# Interface mutations in a minibinder against a Halovivax DUF7344 protein

A helical phenylalanine, adjacent to an aspartate, lay at the centre of the modelled binding site on the target, a DUF7344 domain-containing protein from Halovivax. A 75-residue minibinder covered this site with its first two helices. All structures and binding outcomes described here were predicted by computation, and none came from an assay.

Target sequence: MEWHRFETTLARQQFAGDESIPSDVFDILSSEDARYTVYALAHDPDQTLSQLADFVVGFTAMRSGTITTPADHENVRIRLHHAVLPKLDAAGYVTYDRSSRTIEAAPRHDTVNAALGLAR

Starting binder sequence: MSKIRRLQELHRRFKRRVGPDDPLPYELLKYALLGVHRADLRPEAEERVRRIREEVRGDPEAARAADEVIEVIRA

Structure prediction before any mutation:
Amino acid sequence: MEWHRFETTLARQQFAGDESIPSDVFDILSSEDARYTVYALAHDPDQTLSQLADFVVGFTAMRSGTITTPADHENVRIRLHHAVLPKLDAAGYVTYDRSSRTIEAAPRHDTVNAALGLAR
Amino acid sequence: MSKIRRLQELHRRFKRRVGPDDPLPYELLKYALLGVHRADLRPEAEERVRRIREEVRGDPEAARAADEVIEVIRA
Repeated sequence: MEWHRFETTLARQQFAGDESIPSDVFDILSSEDARYTVYALAHDPDQTLSQLADFVVGFTAMRSGTITTPADHENVRIRLHHAVLPKLDAAGYVTYDRSSRTIEAAPRHDTVNAALGLAR
Repeated sequence: MSKIRRLQELHRRFKRRVGPDDPLPYELLKYALLGVHRADLRPEAEERVRRIREEVRGDPEAARAADEVIEVIRA
């Protein structure tokens, strides 16, 4: 239900000219890893990189019907660390501490969640 | 607490028991998410989680986490 609302909100901006989502956040959400990441962080912004990667791997596997491996977790962790989380940090959605590999909500967290039709 | 936040917590509890190299925590999370997001596949998701629960029956804390996943799927 909530995931469907999130997808619908993205589709409205993509195809129907809605401008409710800040453009920097919308651009980040073009990748599937980023969409799954934001879905997880909307519900629990206080996580480690490894915990978040577990969710992204699990959600990906759920949608594709595949079996996951520790190598899948490592690959997702690399993409989150080097690309997805730095972008979400720059957008003010979360703060990502690269040295401790921990994530916290940042000032735009609640506003962005609301624009995306997510919890909170 | 949202179902999604609850599932992430239960997954972490389960993973702490079985270890980081075991594939079962990843499978538990996959089927938990399937049960929450696909009503048409919920019975299959529950059955798969029950199989995981049976595999860890020798560890009461791991088994309890899997049982709680089933409760979240059903709620």

Each step mutated the running best, initially the starting binder. Residues belong to the binder unless attributed to the target.

## The polar contacts of helix 1 and the face of helix 2

Step 1 combined R5Q in helix 1 with K30R in helix 2. Arg5 had rested against target His43 and Asp44, while Lys30 had lain across target Ala61 and Met62 and hydrogen-bonded to the backbone of target Thr66. The pair was predicted to be detrimental to binding and was dropped. Gln5 retained only target His43, and Arg30 merely grazed the surface without the hydrogen bond. Either loss could have been responsible.

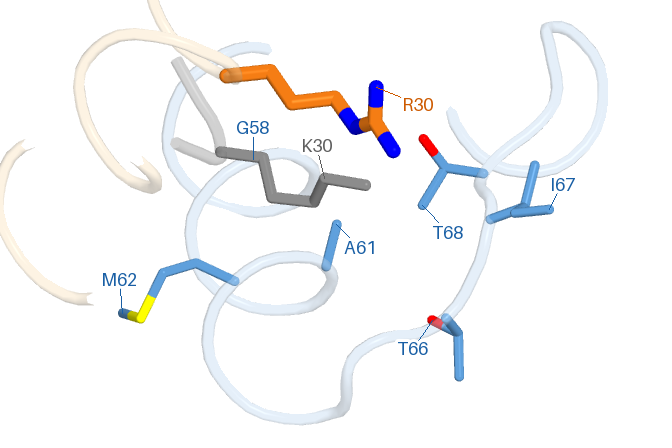
K30R is shown near target Ala61, Met62 and Thr66, with the old side chain gray, the new one orange and target residues blue. Throughout, dashed lines are the polar contacts of just the one model drawn; the discussion ignores those that don't recur across predictions.

Step 2 introduced H11Q in helix 1, where His11 had packed against target Asp54. With H11Q in place, the binder was predicted to outbind the running best, and replaced it. Gln11 scarcely reached that aspartate, but Glu27 gained hydrogen bonds to the side chain and backbone of target Thr68. Meanwhile, Arg5 lost target His43, and Arg12 lost its bonds to target Asp44 and Gln47. Removing the rigid ring may have let the binder settle differently.

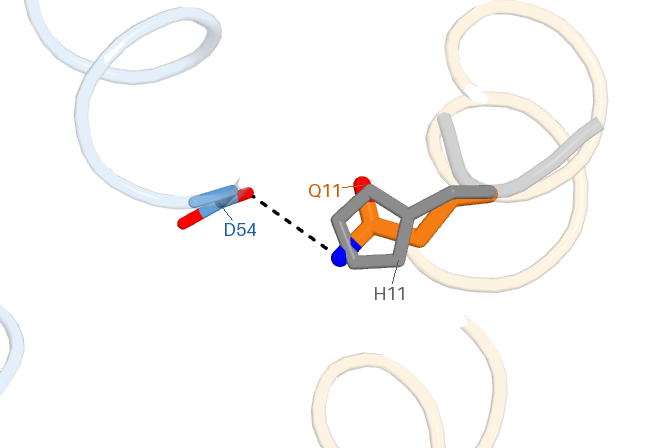
H11Q is shown beside target Asp54.

Step 3 paired K15G in helix 1 with L29F in helix 2. Both original residues had met target Asp54, Lys15 through a salt bridge and Leu29 through packing. Our calculations indicated that the pair strongly disfavored complex formation, and it was discarded. No reliable pose emerged. Glycine removed a charge and may have loosened the helix, while phenylalanine may have crowded the interface.

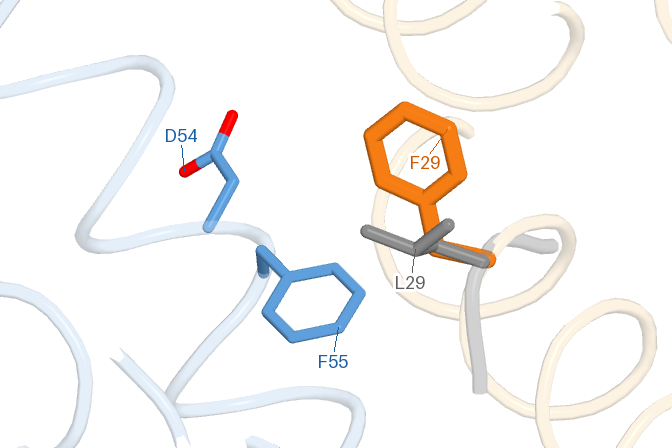
L29F is laid onto the earlier design's pose, near target Asp54 and Phe55.

Step 4 made L34Y in helix 2, where Leu34 had leaned on target Met62. The mutation was expected to weaken binding greatly and was not kept. The binder could not be placed with confidence, suggesting that this position accommodated a large, polar-tipped ring poorly.

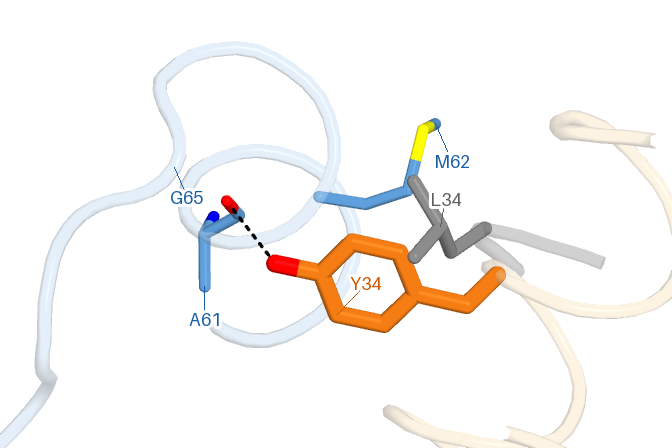
L34Y is shown with target Ala61, Met62 and Gly65.

Step 5 placed Q8E and R12K in helix 1. Gln8 had hydrogen-bonded to target Gln47 and touched target Phe55, and Arg12 had lain against target Gln51. The pair was predicted to be highly detrimental and was rejected. The binding geometry was uncertain, although repulsion between Glu8 and target Asp44 was one plausible cause.

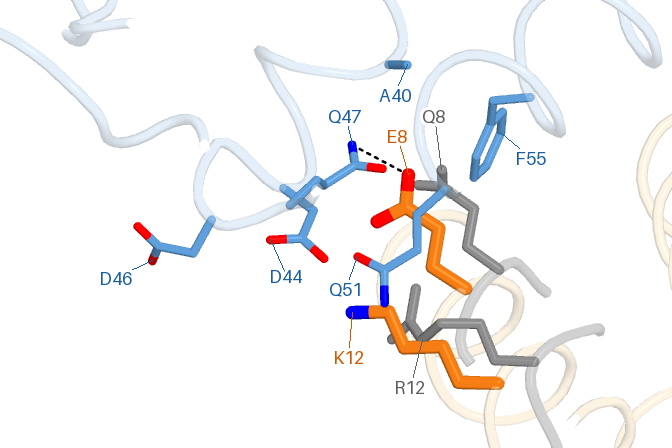
Q8E and R12K are shown with target Asp44, Gln47, Gln51 and Phe55.

Step 6 combined I4T in helix 1 with L29M. Ile4 had nestled among target Tyr39, His43 and Phe55, and Leu29 had contacted target Asp54. With both in place, the modelled binder fell far short of the running best, which stood. No dependable complex was obtained. Threonine may have been too small and polar for the aromatic cluster, but a cost from methionine could not be excluded.

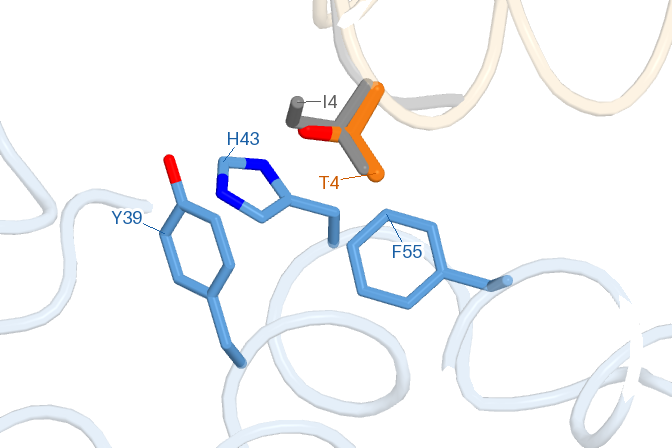
I4T is laid onto the earlier design's pose, near target Tyr39, His43 and Phe55.

## The connecting loop and the start of helix 2

Step 7 introduced D22S in the loop and L24A in helix 2, where neither residue had touched the target consistently. Our calculations indicated that the pair favored complex formation, and both mutations were carried forward. The new residues also lacked stable contacts, but Leu29 now reached target Phe55. An indirect adjustment of helix 2 was possible, though the contacts did not establish a cause.

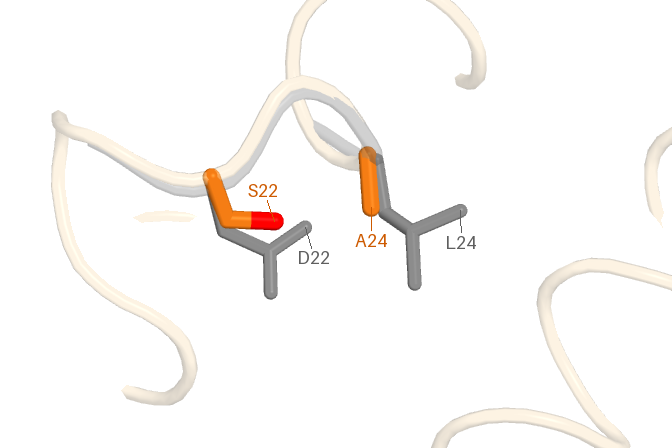
D22S and L24A are shown, with no target residue near enough to draw.

## The amino-terminal end and the flanks of the interface

Step 8 made I4L and Q8K. Ile4 had occupied the target's aromatic cluster, and Gln8 had contacted target Gln47 and Phe55. The pair was expected to weaken binding substantially and was dropped. Leu4 kept the same partners, whereas Lys8 formed a salt bridge with target Asp44, giving up the hydrogen bond and the phenylalanine contact. Arg5 gained a backbone bond to target His43, but Ser2 lost that residue and Arg12 lost target Gln51. The new polar bonds apparently did not offset these losses.

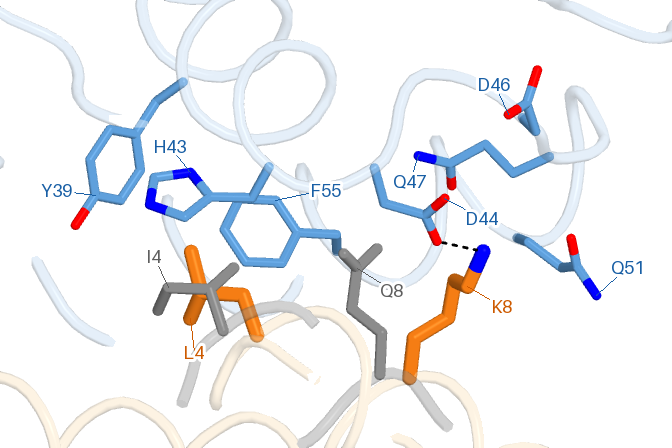
Q8K and I4L are shown with target Tyr39, His43, Asp44, Gln47 and Phe55.

Step 9 paired S2P, in the amino-terminal loop, with K15L. Ser2 had hydrogen-bonded to target His43, and Lys15 had formed its salt bridge with target Asp54. Relative to the running best, the pair was computed to be very detrimental and was discarded. No trustworthy pose resulted, perhaps because neither nonpolar side chain could supply the original bond.

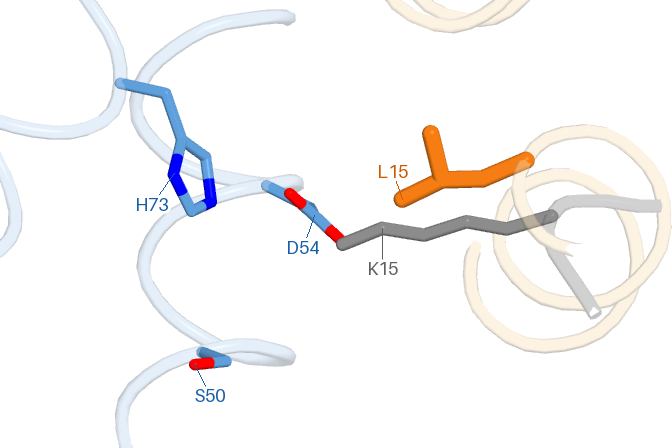
K15L is shown with target Ser50, Asp54 and His73.

Step 10 combined R5K with Y26S in helix 2. Arg5 had by then formed a salt bridge with target Asp44, and Tyr26 had covered target Asp54 and His73. With these mutations, the binder was predicted to underperform the running best, so neither was kept. Lys5 touched target His43 and Asp44 without the bridge, and Ser26 met only target Thr68. Gln11 lost a hydrogen bond it had acquired to target Asp54, and Leu29 also left that residue, hinting that the tyrosine ring had helped organize this patch.

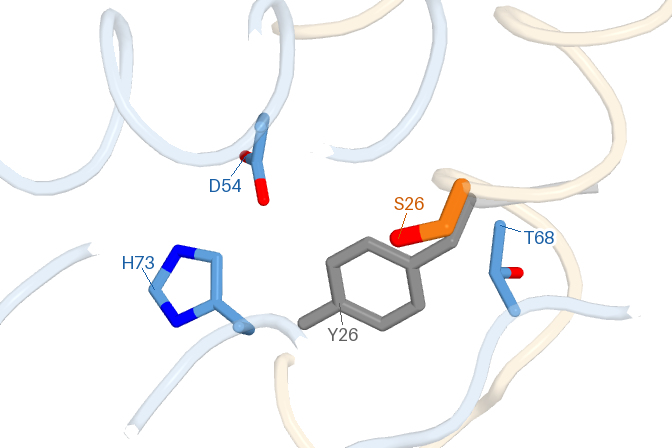
Y26S is shown with target Asp54, Thr68 and His73.

Step 11 introduced Q8M together with R48A in helix 3. Gln8 had still engaged target Gln47 and Phe55, while Arg48 had no persistent target partner. Our calculations indicated that the pair favored complex formation, and the variant became the running best. Met8 packed against target Ala40 and Phe55, Arg5 regained target His43, and Arg12 recovered its salt bridge with target Asp44. A flexible nonpolar chain probably suited this spot, although its effect was not separated from that of R48A.

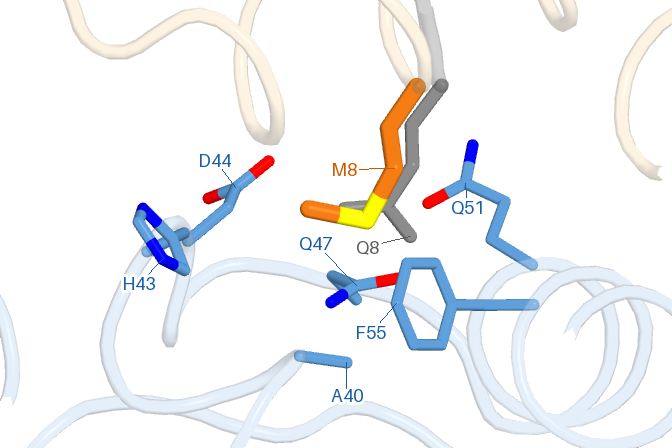
Q8M is shown with target Ala40, Gln47 and Phe55.

## The hydrophobic stripe of helix 2 and its surroundings

Step 12 placed E27H and L33K in helix 2. Glu27 had hydrogen-bonded to target Thr68, and Leu33 had sat among target Phe55, Gly58, Phe59 and Met62. The pair was expected to weaken binding severely and was rejected. The pose was unresolved. Burying a lysine charge in this nonpolar patch was a likely penalty, possibly compounded by removal of the glutamate.

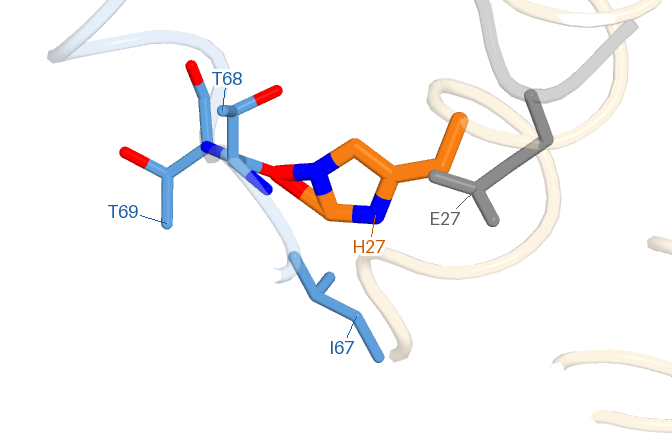
E27H is shown with target Ile67, Thr68 and Thr69.

Step 13 combined the reversion Q11H with H37F in helix 2. Gln11 had hydrogen-bonded to target Asp54, and His37 to target Tyr39 while also touching target Phe59 and Met62. The pair was predicted to be detrimental and was not retained. Phe37 preserved the packing and added target Trp3, but both hydrogen bonds disappeared, as did packing of Ser2 on target His43 and Leu29 on target Phe55. Given step 2, the reversion alone might have explained the decline.

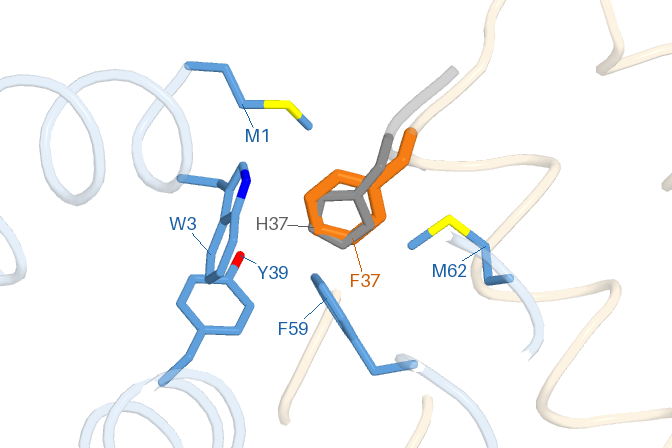
H37F is shown with target Trp3, Tyr39, Phe59 and Met62.

Step 14 made S2Q alone, replacing the serine that had packed against and hydrogen-bonded to target His43. With S2Q in place, the modelled binder trailed the running best and was set aside. Gln2 only brushed the histidine, and Met8 lost target Ala40. The longer side chain probably could not reproduce serine's close approach.

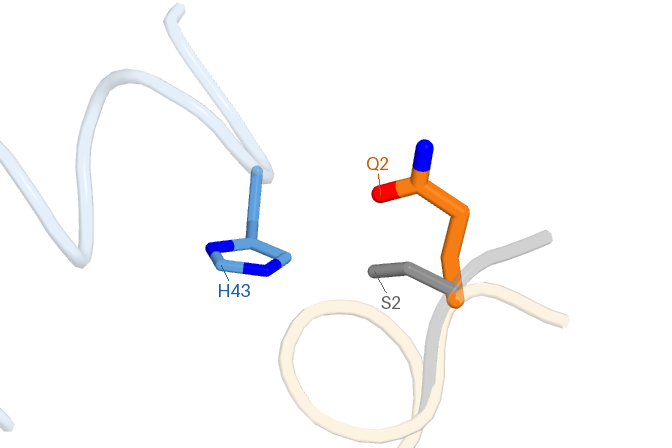
S2Q is shown beside target His43.

Step 15 introduced L29V, where Leu29 had spanned target Asp54 and Phe55. Our calculations indicated that it strongly disfavored complex formation, so leucine stayed. Val29 reached only the phenylalanine, His37 lost packing on target Tyr39 and Phe59, and Ser2 lost packing on target His43. New contacts from Met8 to target Asp44 and Lys15 to target Ser50 did not compensate. The shorter, β-branched valine may have altered how the whole helix was seated.

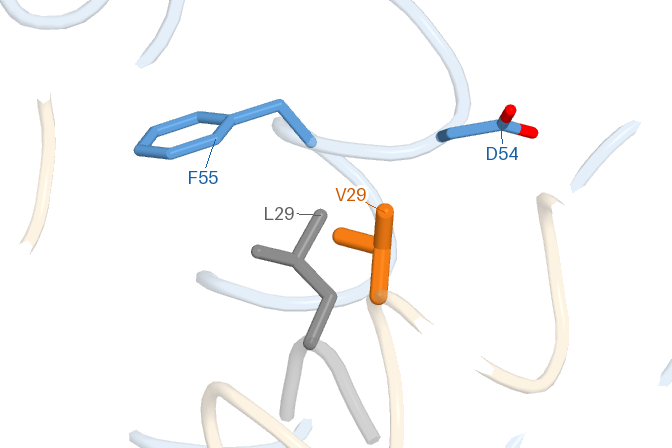
L29V is shown with target Asp54 and Phe55.

Step 16 paired M8Y with K30E. Met8 had contacted target Ala40 and Phe55, and Lys30 had engaged target Ala61, Met62 and Thr66. The pair was expected to weaken binding sharply and was dropped. No credible arrangement was found. Tyrosine may have been too bulky, and glutamate could not have donated lysine's hydrogen bond to the target backbone.

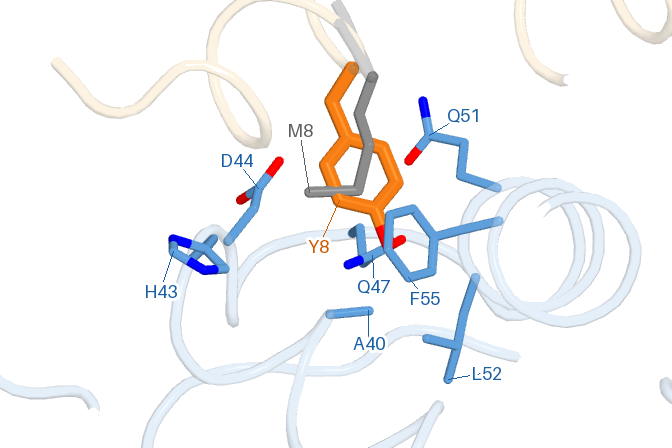
M8Y is shown with target Ala40, Gln47, Leu52 and Phe55.

## The interface as a whole

The best design came from step 11 and carried Q8M, H11Q, D22S, L24A and R48A. It was predicted to bind far better than the starting binder, and its interface was modelled with confidence.

Final binder sequence: MSKIRRLMELQRRFKRRVGPDSPAPYELLKYALLGVHRADLRPEAEEAVRRIREEVRGDPEAARAADEVIEVIRA

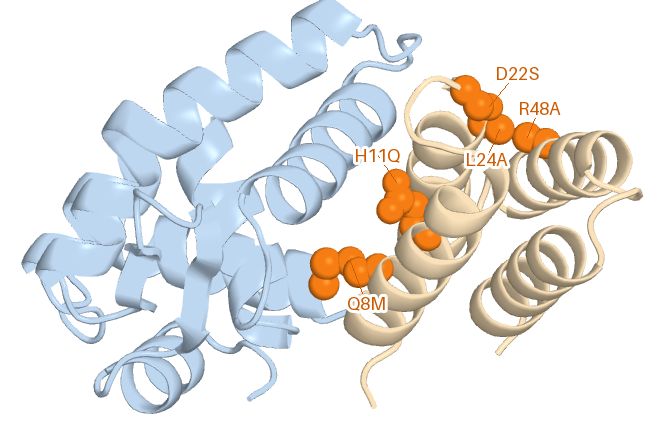
The final complex is shown with the target pale blue, the binder pale orange and side chains that differ from the start as orange spheres.

The predictions favored a nonpolar core of Ile4, Met8, Leu29, Leu33 and Leu34 over target Tyr39, Ala40, Phe55, Phe59 and Met62, flanked by the rings of Tyr26 and His37. Around it, they favored hydrogen bonds from a small Ser2 to target His43, Gln11 to target Asp54, Glu27 to target Thr68 and Lys30 to target Thr66. Positive charges at Arg12 and Lys15 complemented target Asp44 and Asp54, respectively, while Glu9 remained an untested like charge near target Asp44.

Single mutations gave the clearest predictions, supporting glutamine over histidine at position 11 and arguing against glutamine at 2, valine at 29 and tyrosine at 34. Paired mutations suggested, less certainly, avoiding charges at positions 8 and 33, large rings at 8 and 29, and removal of Lys15 or Tyr26.